# Mutations in a minibinder designed against a PPOX class oxidoreductase

The target is a TIGR03667 family PPOX class F420-dependent oxidoreductase from the Terrabacteria group.

Target sequence: MFTIDANTDFGARVLRRLRDEQVLWLTVVDRKNAPRSMPVWFLWDGETILIYSQPNQLKIRSIEANPNVDLHFNSDPGGGDVVVLLGQARVAPDAPPAVDNAPFVEKYHEPIAGLGMTPQSFSDSYSTPILVTPTRLWGF

Starting binder sequence: QNAYEEFEKVMEFLDDNNIDIQEFQRFFSSIDPDDEEFKEKIKEFLRENYGVDDEEELEELAEILKEYHDELEEMFDSPPFILRYLRKLRRRRQ

Modelled complex:
Amino acid sequence: MFTIDANTDFGARVLRRLRDEQVLWLTVVDRKNAPRSMPVWFLWDGETILIYSQPNQLKIRSIEANPNVDLHFNSDPGGGDVVVLLGQARVAPDAPPAVDNAPFVEKYHEPIAGLGMTPQSFSDSYSTPILVTPTRLWGF
Amino acid sequence: QNAYEEFEKVMEFLDDNNIDIQEFQRFFSSIDPDDEEFKEKIKEFLRENYGVDDEEELEELAEILKEYHDELEEMFDSPPFILRYLRKLRRRRQ
Repeated sequence: MFTIDANTDFGARVLRRLRDEQVLWLTVVDRKNAPRSMPVWFLWDGETILIYSQPNQLKIRSIEANPNVDLHFNSDPGGGDVVVLLGQARVAPDAPPAVDNAPFVEKYHEPIAGLGMTPQSFSDSYSTPILVTPTRLWGF
Repeated sequence: QNAYEEFEKVMEFLDDNNIDIQEFQRFFSSIDPDDEEFKEKIKEFLRENYGVDDEEELEELAEILKEYHDELEEMFDSPPFILRYLRKLRRRRQ
């Protein structure tokens, strides 16, 4: 069973970054076995990471064929403060739409307005939830 | 990077022709990237919905979208990437 140990300095830092930071890098493996990385918004709920995507994207077909993903934050400029999560991704039609996910809206309402969108119009566009279950954590 | 330069060209085209980014995004991601008619579907969308009539410009844009399809799709789908780009534009216009 995967857990993040809040009683260590590293685990506490990871949990703080998952709570407070807005951007992770998501890496998927496409059907040609090539890695593809992009910045995503995300919500950590204490067990899983939720990402909202537009429908019918290559990343969705990639995850359906190969659920192995990497999620990581930027390091500091010298290559420190490293947090890498490996996990399994799935399309999660059982997750609430973004507009109905109050913690997500609270975290991202200002950046959503920066896109020129409302929570409703964001939710209508980014209508495919992806759920990542972490399996390994490493960093320093 | 090369793909980011192509993204900028696409965004400039959309802005120059008053094309709504989200409408274009939905249309672009709705076309099968392996469709033999991919480029013609792009051109017809732009002609019919936005009145773009410069055939050389349409061909250039359609070729960019075909060649860099996967990279552009990912950039359009990335909220933090789009937000950074829009903020950069707002600073230049102020």

All structures and outcomes described here are computational predictions, with no assay behind them.

## Round 1: Phe81Ile

Consider Phe81Ile. Relative to the starting design, the binder's predicted affinity is raised. Phe81, in binder helix 5, makes no persistent contact with the target, whereas Ile81 rests against target Pro39. The compact, branched side chain probably fits this nonpolar spot better than an aromatic ring. The mutation is carried forward.

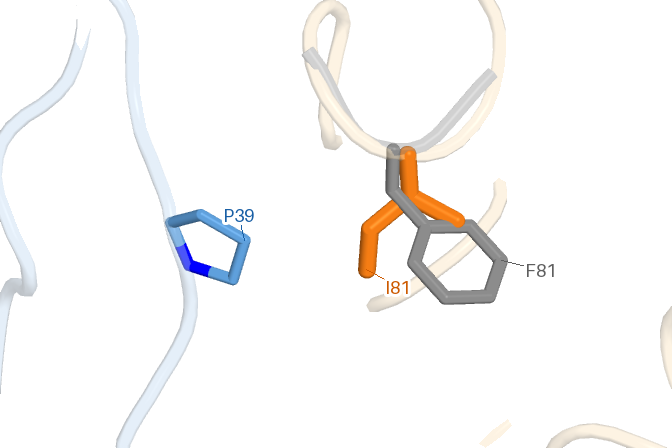
Phe81Ile beside target Pro39, with the old side chain in gray, the new one in orange and target residues in blue. These views use one predicted model apiece and draw its polar contacts as dashes; only those that persist from model to model count as bonds in the text.

## Round 2: Pro79Val and Arg90Leu

For predicted binding, Pro79Val with Arg90Leu is strongly detrimental. Before mutation, Pro79 of binder helix 5 lies against target Trp41, Phe122 and Tyr126, and Arg90 hydrogen-bonds to the backbone of target Gly114. The variant cannot be placed on the target with confidence. Valine lacks proline's ring and leucine cannot form that side-chain bond, so either could contribute. Both are discarded.

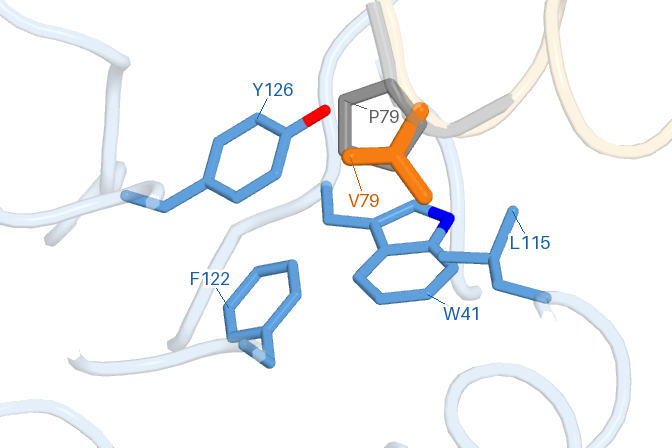
Pro79Val with target Trp41, Leu115, Phe122 and Tyr126.

## Round 3: Pro79Met

Between the best design so far and the Pro79Met variant, the former is predicted to bind far better. The position of the binder again becomes uncertain, this time from replacing Pro79 alone. Proline stacks well against aromatic rings and constrains the backbone at the start of a helix. Flexible methionine probably reproduces neither role, and Pro79 is retained.

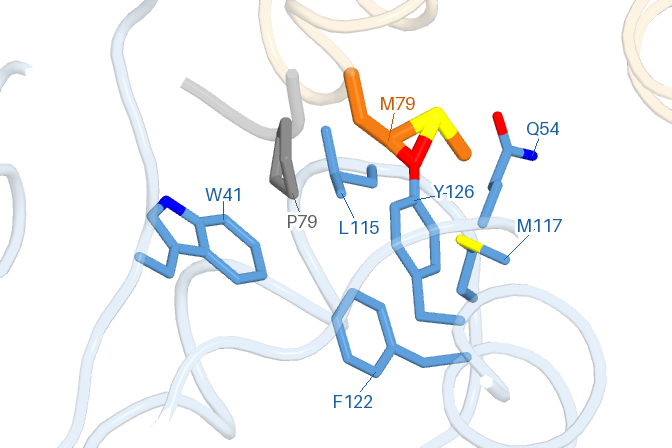
Pro79Met with nearby target residues, including Trp41, Phe122 and Tyr126.

## Round 4: Gln25Asn and Glu73Ser

With Gln25Asn and Glu73Ser, modelled affinity rises sharply over the best design so far. In binder helix 2, Asn25 keeps the hydrogen bond to target Gln54 but gives up the packing. In helix 4, Glu73 lies against target Gln57 and forms a salt bridge with target Arg61, whereas Ser73 hydrogen-bonds to Gln57.

Binder Glu74 also changes partners, losing its salt bridge with target Arg36 and gaining hydrogen bonds to the backbone of target Leu58 and Lys59. Shorter side chains may let the helices settle closer, although the two effects cannot be separated. Both mutations are carried forward.

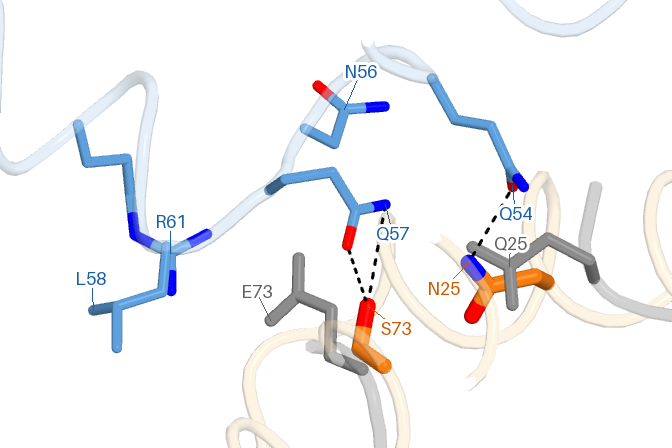
Glu73Ser and Gln25Asn with target Gln54, Asn56, Gln57, Leu58 and Arg61.

## Round 5: Ser30Thr and Ile82Val

The combination of Ser30Thr and Ile82Val is detrimental to predicted binding. Binder residue 30 only grazes target Asn56 in either form, and Val82, like Ile82, contacts target Leu115. Binder Glu74 loses its packing on target Lys59 and its bond to the Leu58 backbone. Valine may cover the leucine less fully, but the contacts do not identify the responsible mutation. Neither is kept.

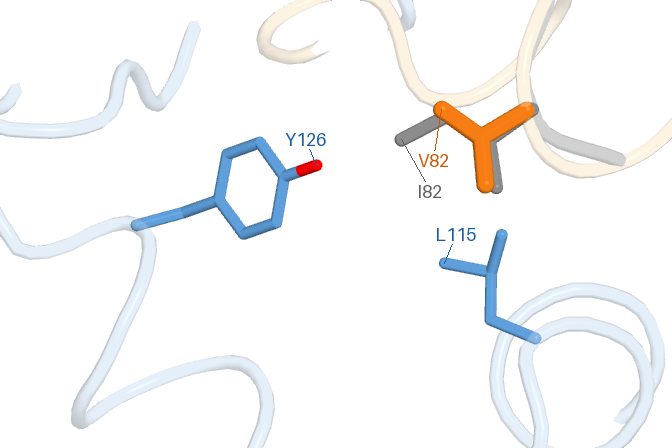
Ile82Val with target Leu115 and Tyr126.

## Round 6: Ser29Tyr

The best design so far is expected to bind better than its Ser29Tyr variant. Ser29, in binder helix 2, touches target Asn56 and hydrogen-bonds to Gln57. Tyr29 packs against and bonds to both target Gln54 and Gln57, but binder Ser73 and Glu74 lose contacts with the same stretch of the target. The bulky ring may crowd the space between the helices and the target. Ser29 stays.

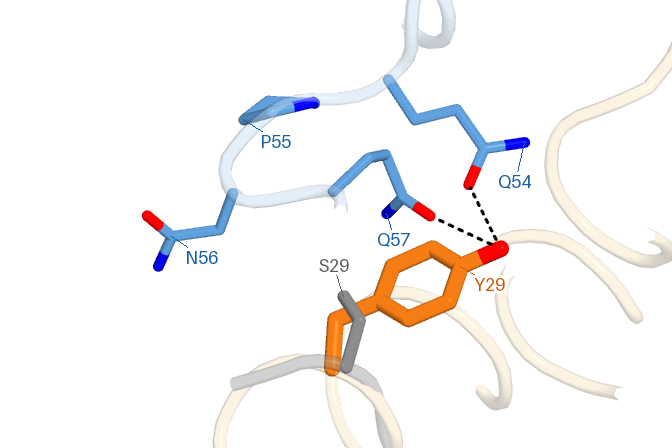
Ser29Tyr with target Gln54, Pro55, Asn56 and Gln57.

## Round 7: Asn25Met, Glu74Tyr and Asp77Pro

Consider Asn25Met, Glu74Tyr and Asp77Pro together. Predicted affinity falls far below that of the best design so far. Met25 touches target Gln54 without a hydrogen bond. Tyr74 spreads to target Val28 and Arg36 and bonds to Ser62, but loses the bonds to the Leu58 and Lys59 backbone. Pro77 gives up hydrogen bonds to target Ser53 and the Gln54 backbone.

Both binder acids that pair with target Lys59 are gone, and proline may also distort the end of helix 4. Either could underlie the result, and all three mutations are dropped.

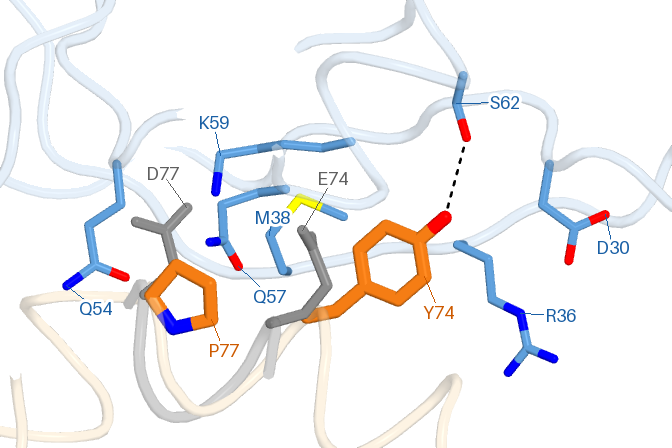
Glu74Tyr and Asp77Pro with target residues including Arg36, Met38, Gln54, Gln57, Lys59 and Ser62.

## Round 8: Ser73Asn, Met75Leu and Leu86Ala

For computed binding, the set of Ser73Asn, Met75Leu and Leu86Ala is highly detrimental. Asn73 still bonds to target Gln57 and now also to the Leu58 backbone, while binder Glu74 loses its bonds to the target backbone. Leu75 lacks methionine's light contact with target Met38, and Ala86 is too short to reach target Leu115 as Leu86 does. Lost hydrophobic packing and a displaced Glu74 are both plausible causes. None of the mutations is kept.

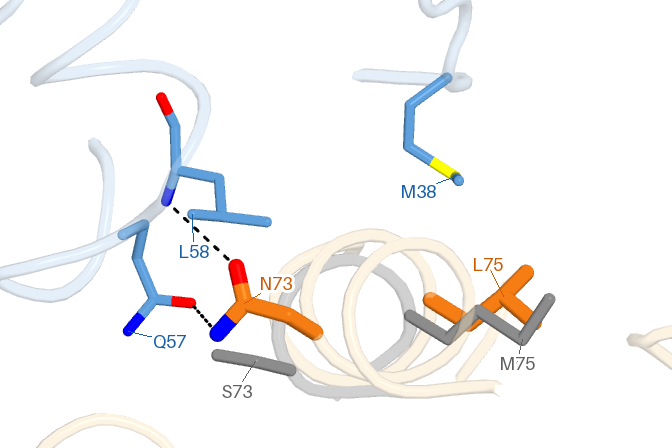
Ser73Asn and Met75Leu with target Met38, Gln57 and Leu58.

## Round 9: Ser29Asn and Pro79Phe

Of the best design so far and the variant carrying Ser29Asn and Pro79Phe, the former is by far the better predicted binder. No reliable complex emerges, so the contacts of Asn29 and Phe79 are unknown. Ser29Asn is not tested alone, but the result matches the earlier Pro79 replacements and suggests that an aromatic ring cannot stand in for proline against the target's aromatic cluster. Both mutations are discarded.

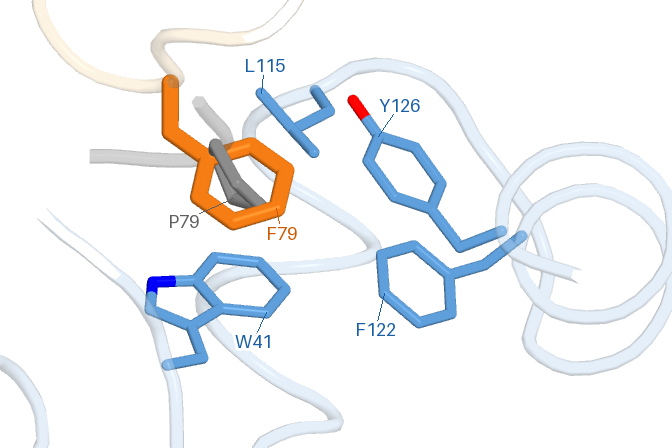
Pro79Phe with target Trp41, Leu115, Phe122 and Tyr126.

## Round 10: Gln1Ser

Gln1Ser neither raises nor lowers predicted affinity appreciably. Neither side chain at the binder's N terminus makes lasting contact with the target, which probably explains the indifference. The best design so far is unchanged.

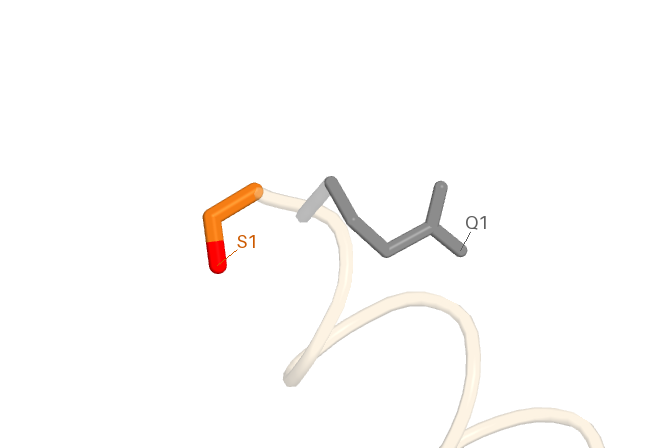
Gln1Ser, with the old binder laid onto the new pose and no target residue close enough to draw.

## Round 11: Met75Val

For modelled binding, Met75Val is detrimental. Met75, in binder helix 4, only brushes target Met38, and Val75 has no stable target contact. Binder Ser29 loses its bond to target Gln57, and the backbone of binder Phe76 loses its bond to target Gln54. Methionine may therefore matter indirectly, by helping to position helix 4, and it is retained.

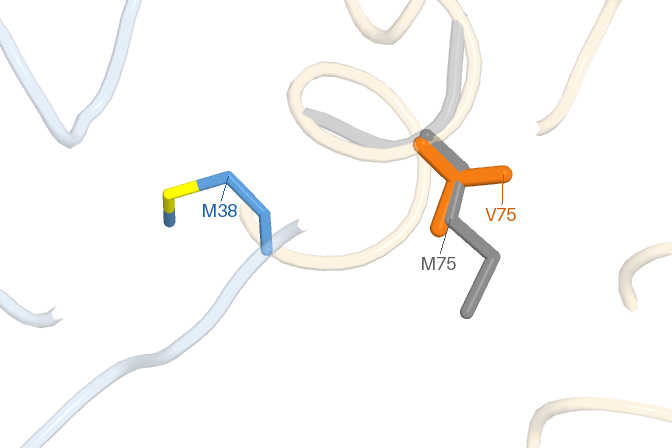
Met75Val with target Met38.

## Round 12: Asp70Tyr, Asp77Thr and Pro80Val

Set against the variant with Asp70Tyr, Asp77Thr and Pro80Val, the best design so far is the better predicted binder. Tyr70 contacts target Arg36 and Leu58 but forfeits the salt bridge with Arg61. Thr77 bonds to target Gln57 and Tyr126 but loses the salt bridge with Lys59 and the bonds to Ser53 and Gln54. Val80 keeps proline's target partners, Val23, Pro39, Val40 and Trp41. Removing acids opposite basic target residues is a likely cost, though no mutation is isolated. All are dropped.

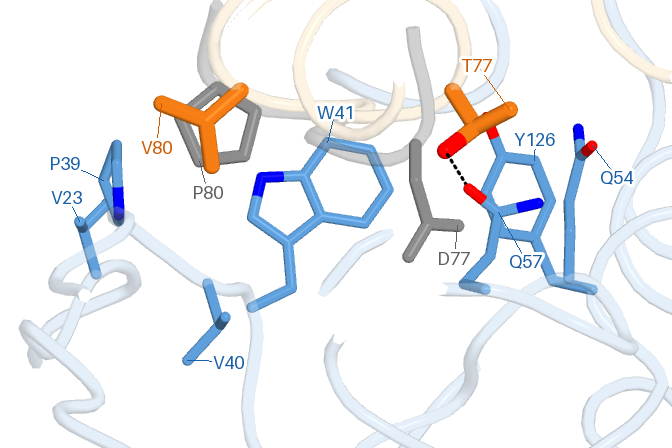
Asp77Thr and Pro80Val with target Val23, Pro39, Val40, Trp41, Gln54, Gln57 and Tyr126.

## Round 13: Ser29Ala

Consider Ser29Ala. Predicted affinity is about the same as for the best design so far. Ala29 still touches target Asn56 but cannot hydrogen-bond to Gln57. Together with the tyrosine result, this suggests that small size matters more here than the hydroxyl. Binder Ser73 and Glu74 also lose their bonds to target Gln57 and Leu58, respectively, so those losses alone probably do not explain earlier declines. The mutation is not adopted.

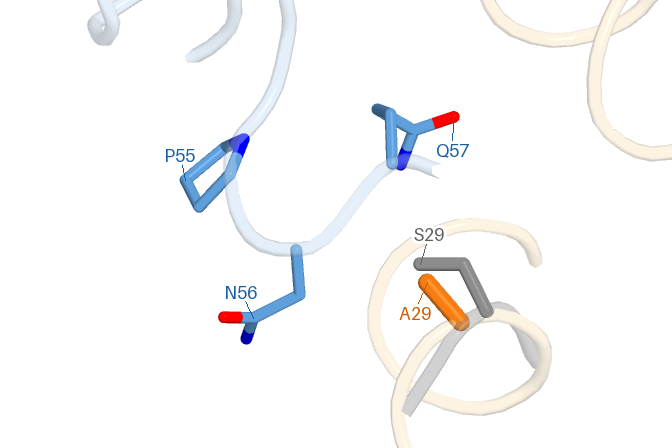
Ser29Ala with target Pro55, Asn56 and Gln57.

## Round 14: Met75Leu and Asp77Thr

Met75Leu combined with Asp77Thr is markedly detrimental to predicted binding. Leu75 again loses touch with target Met38, and Thr77 again trades the salt bridge with target Lys59 and the bonds to Ser53 and Gln54 for bonds to Gln57 and Tyr126. The backbone of binder Phe76 also releases target Gln54. Both mutations may loosen the end of helix 4, in unknown proportion, and neither is kept.

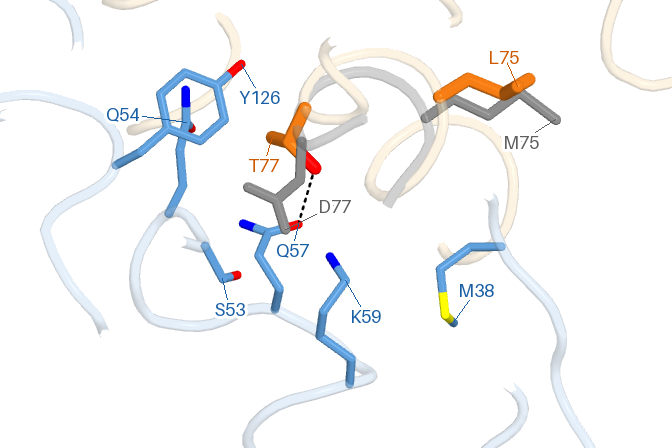
Asp77Thr and Met75Leu with target Met38, Ser53, Gln54, Gln57, Lys59 and Tyr126.

## Round 15: Gln22Ala, Arg26Val and Phe76Met

Between the best design so far and the variant with Gln22Ala, Arg26Val and Phe76Met, the variant is predicted to bind better. Arg26 only grazes target Asn56, whereas Val26 packs against target Gln54 and Pro55. Ala22 largely withdraws from target Met117 and Ser125, and Met76 lacks the backbone bond to target Gln54. Binder Asp77 leaves target Ser53 and gains a backbone bond to Tyr126. Valine's nonpolar fit against proline is a plausible source of the gain, but it is not tested separately. All three mutations are carried forward.

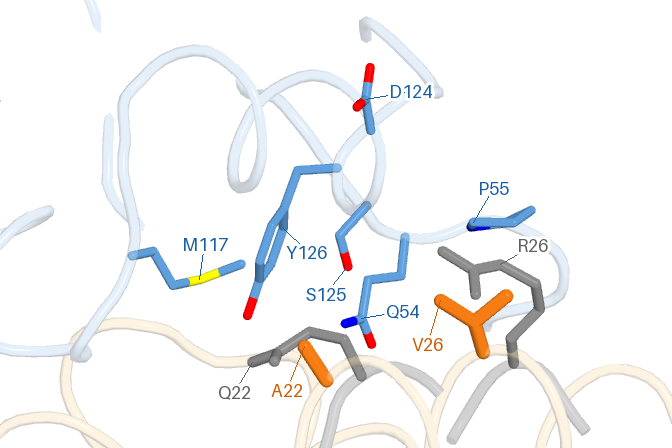
Gln22Ala and Arg26Val with target Gln54, Pro55, Met117, Asp124, Ser125 and Tyr126.

## Round 16: Asp70Ser and Glu74Asp

With Asp70Ser and Glu74Asp, computed affinity is lower than for the best design so far. Ser70 bonds to target Arg36 but gives up the packing on Leu58 and the salt bridge with Arg61. Asp74 touches only target Met38, losing glutamate's salt bridge with Lys59 and its bonds to the Leu58 and Lys59 backbone. Aspartate has the same charge but apparently too little reach, although Ser70 may share the cost. Both mutations are discarded.

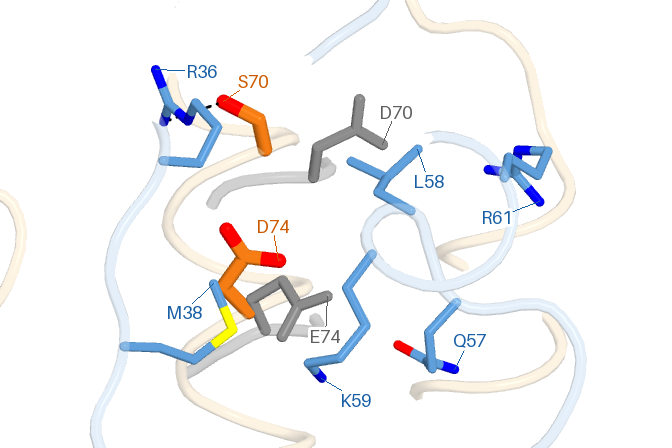
Glu74Asp and Asp70Ser with target Arg36, Met38, Gln57, Leu58, Lys59 and Arg61.

## Round 17: Lys88Arg

For predicted binding, Lys88Arg is neutral. This position in binder helix 5 keeps its positive charge and does not consistently reach the target in either form. Binder Ser29 gains a bond to the backbone of target Pro55, with no evident benefit. Lys88 is retained.

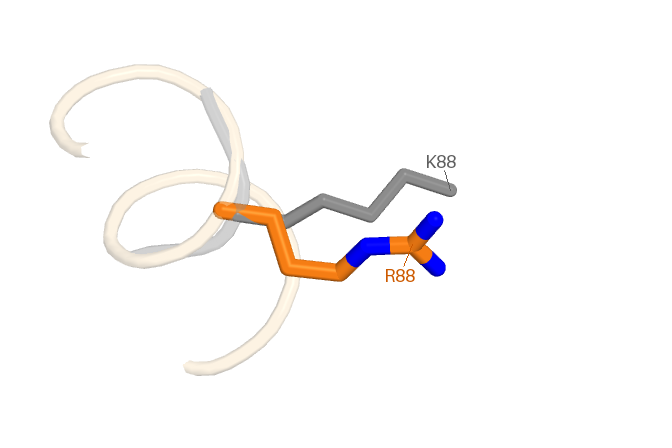
Lys88Arg, with no target residue close enough to draw.

## Final design

The best design overall comes from round 15 and carries Gln22Ala, Gln25Asn, Arg26Val, Glu73Ser, Phe76Met and Phe81Ile. It is predicted to bind far better than the starting design, and its interface is modelled with confidence.

Final binder sequence: QNAYEEFEKVMEFLDDNNIDIAEFNVFFSSIDPDDEEFKEKIKEFLRENYGVDDEEELEELAEILKEYHDELSEMMDSPPIILRYLRKLRRRRQ

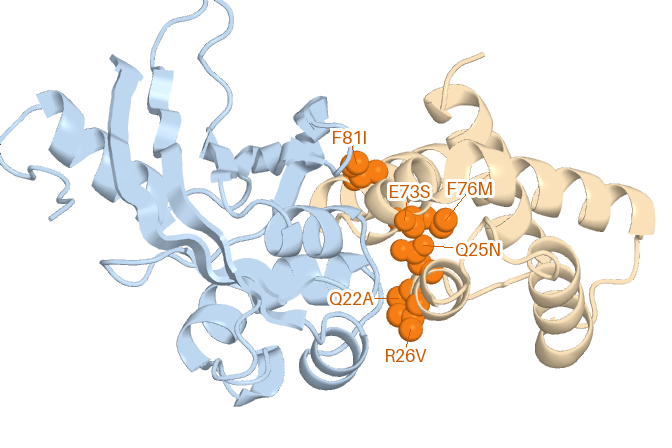
The final complex, with the target in pale blue, the binder in pale orange and side chains that differ from the start as orange spheres.

## What the predictions favor for this target

The predictions favor a nonpolar anchor in binder helix 5. Pro79 sits against target Trp41, Phe122 and Tyr126, and every variant lacking it loses a well-defined binding mode. Beside it, Pro80 and Ile81 cover the target surface around Pro39, while Ile82, Leu83 and Leu86 gather around target Leu115.

Binder helix 4 is best served by acids facing basic target residues: Asp70 toward Arg61, and Glu74 and Asp77 toward Lys59. Position 74 appears to need the length of glutamate. The evidence for these acids comes from combined mutations, whereas the preference for methionine over valine at binder position 75 is isolated.

Along target Gln54 to Gln57, compact binder side chains are favored: Asn25, Val26, Ser73, and serine or alanine at 29. The changes to avoid are replacing Pro79 or Met75, adding bulk at 29, removing or shortening the interface acids and, less certainly, trimming the side chains around target Leu115.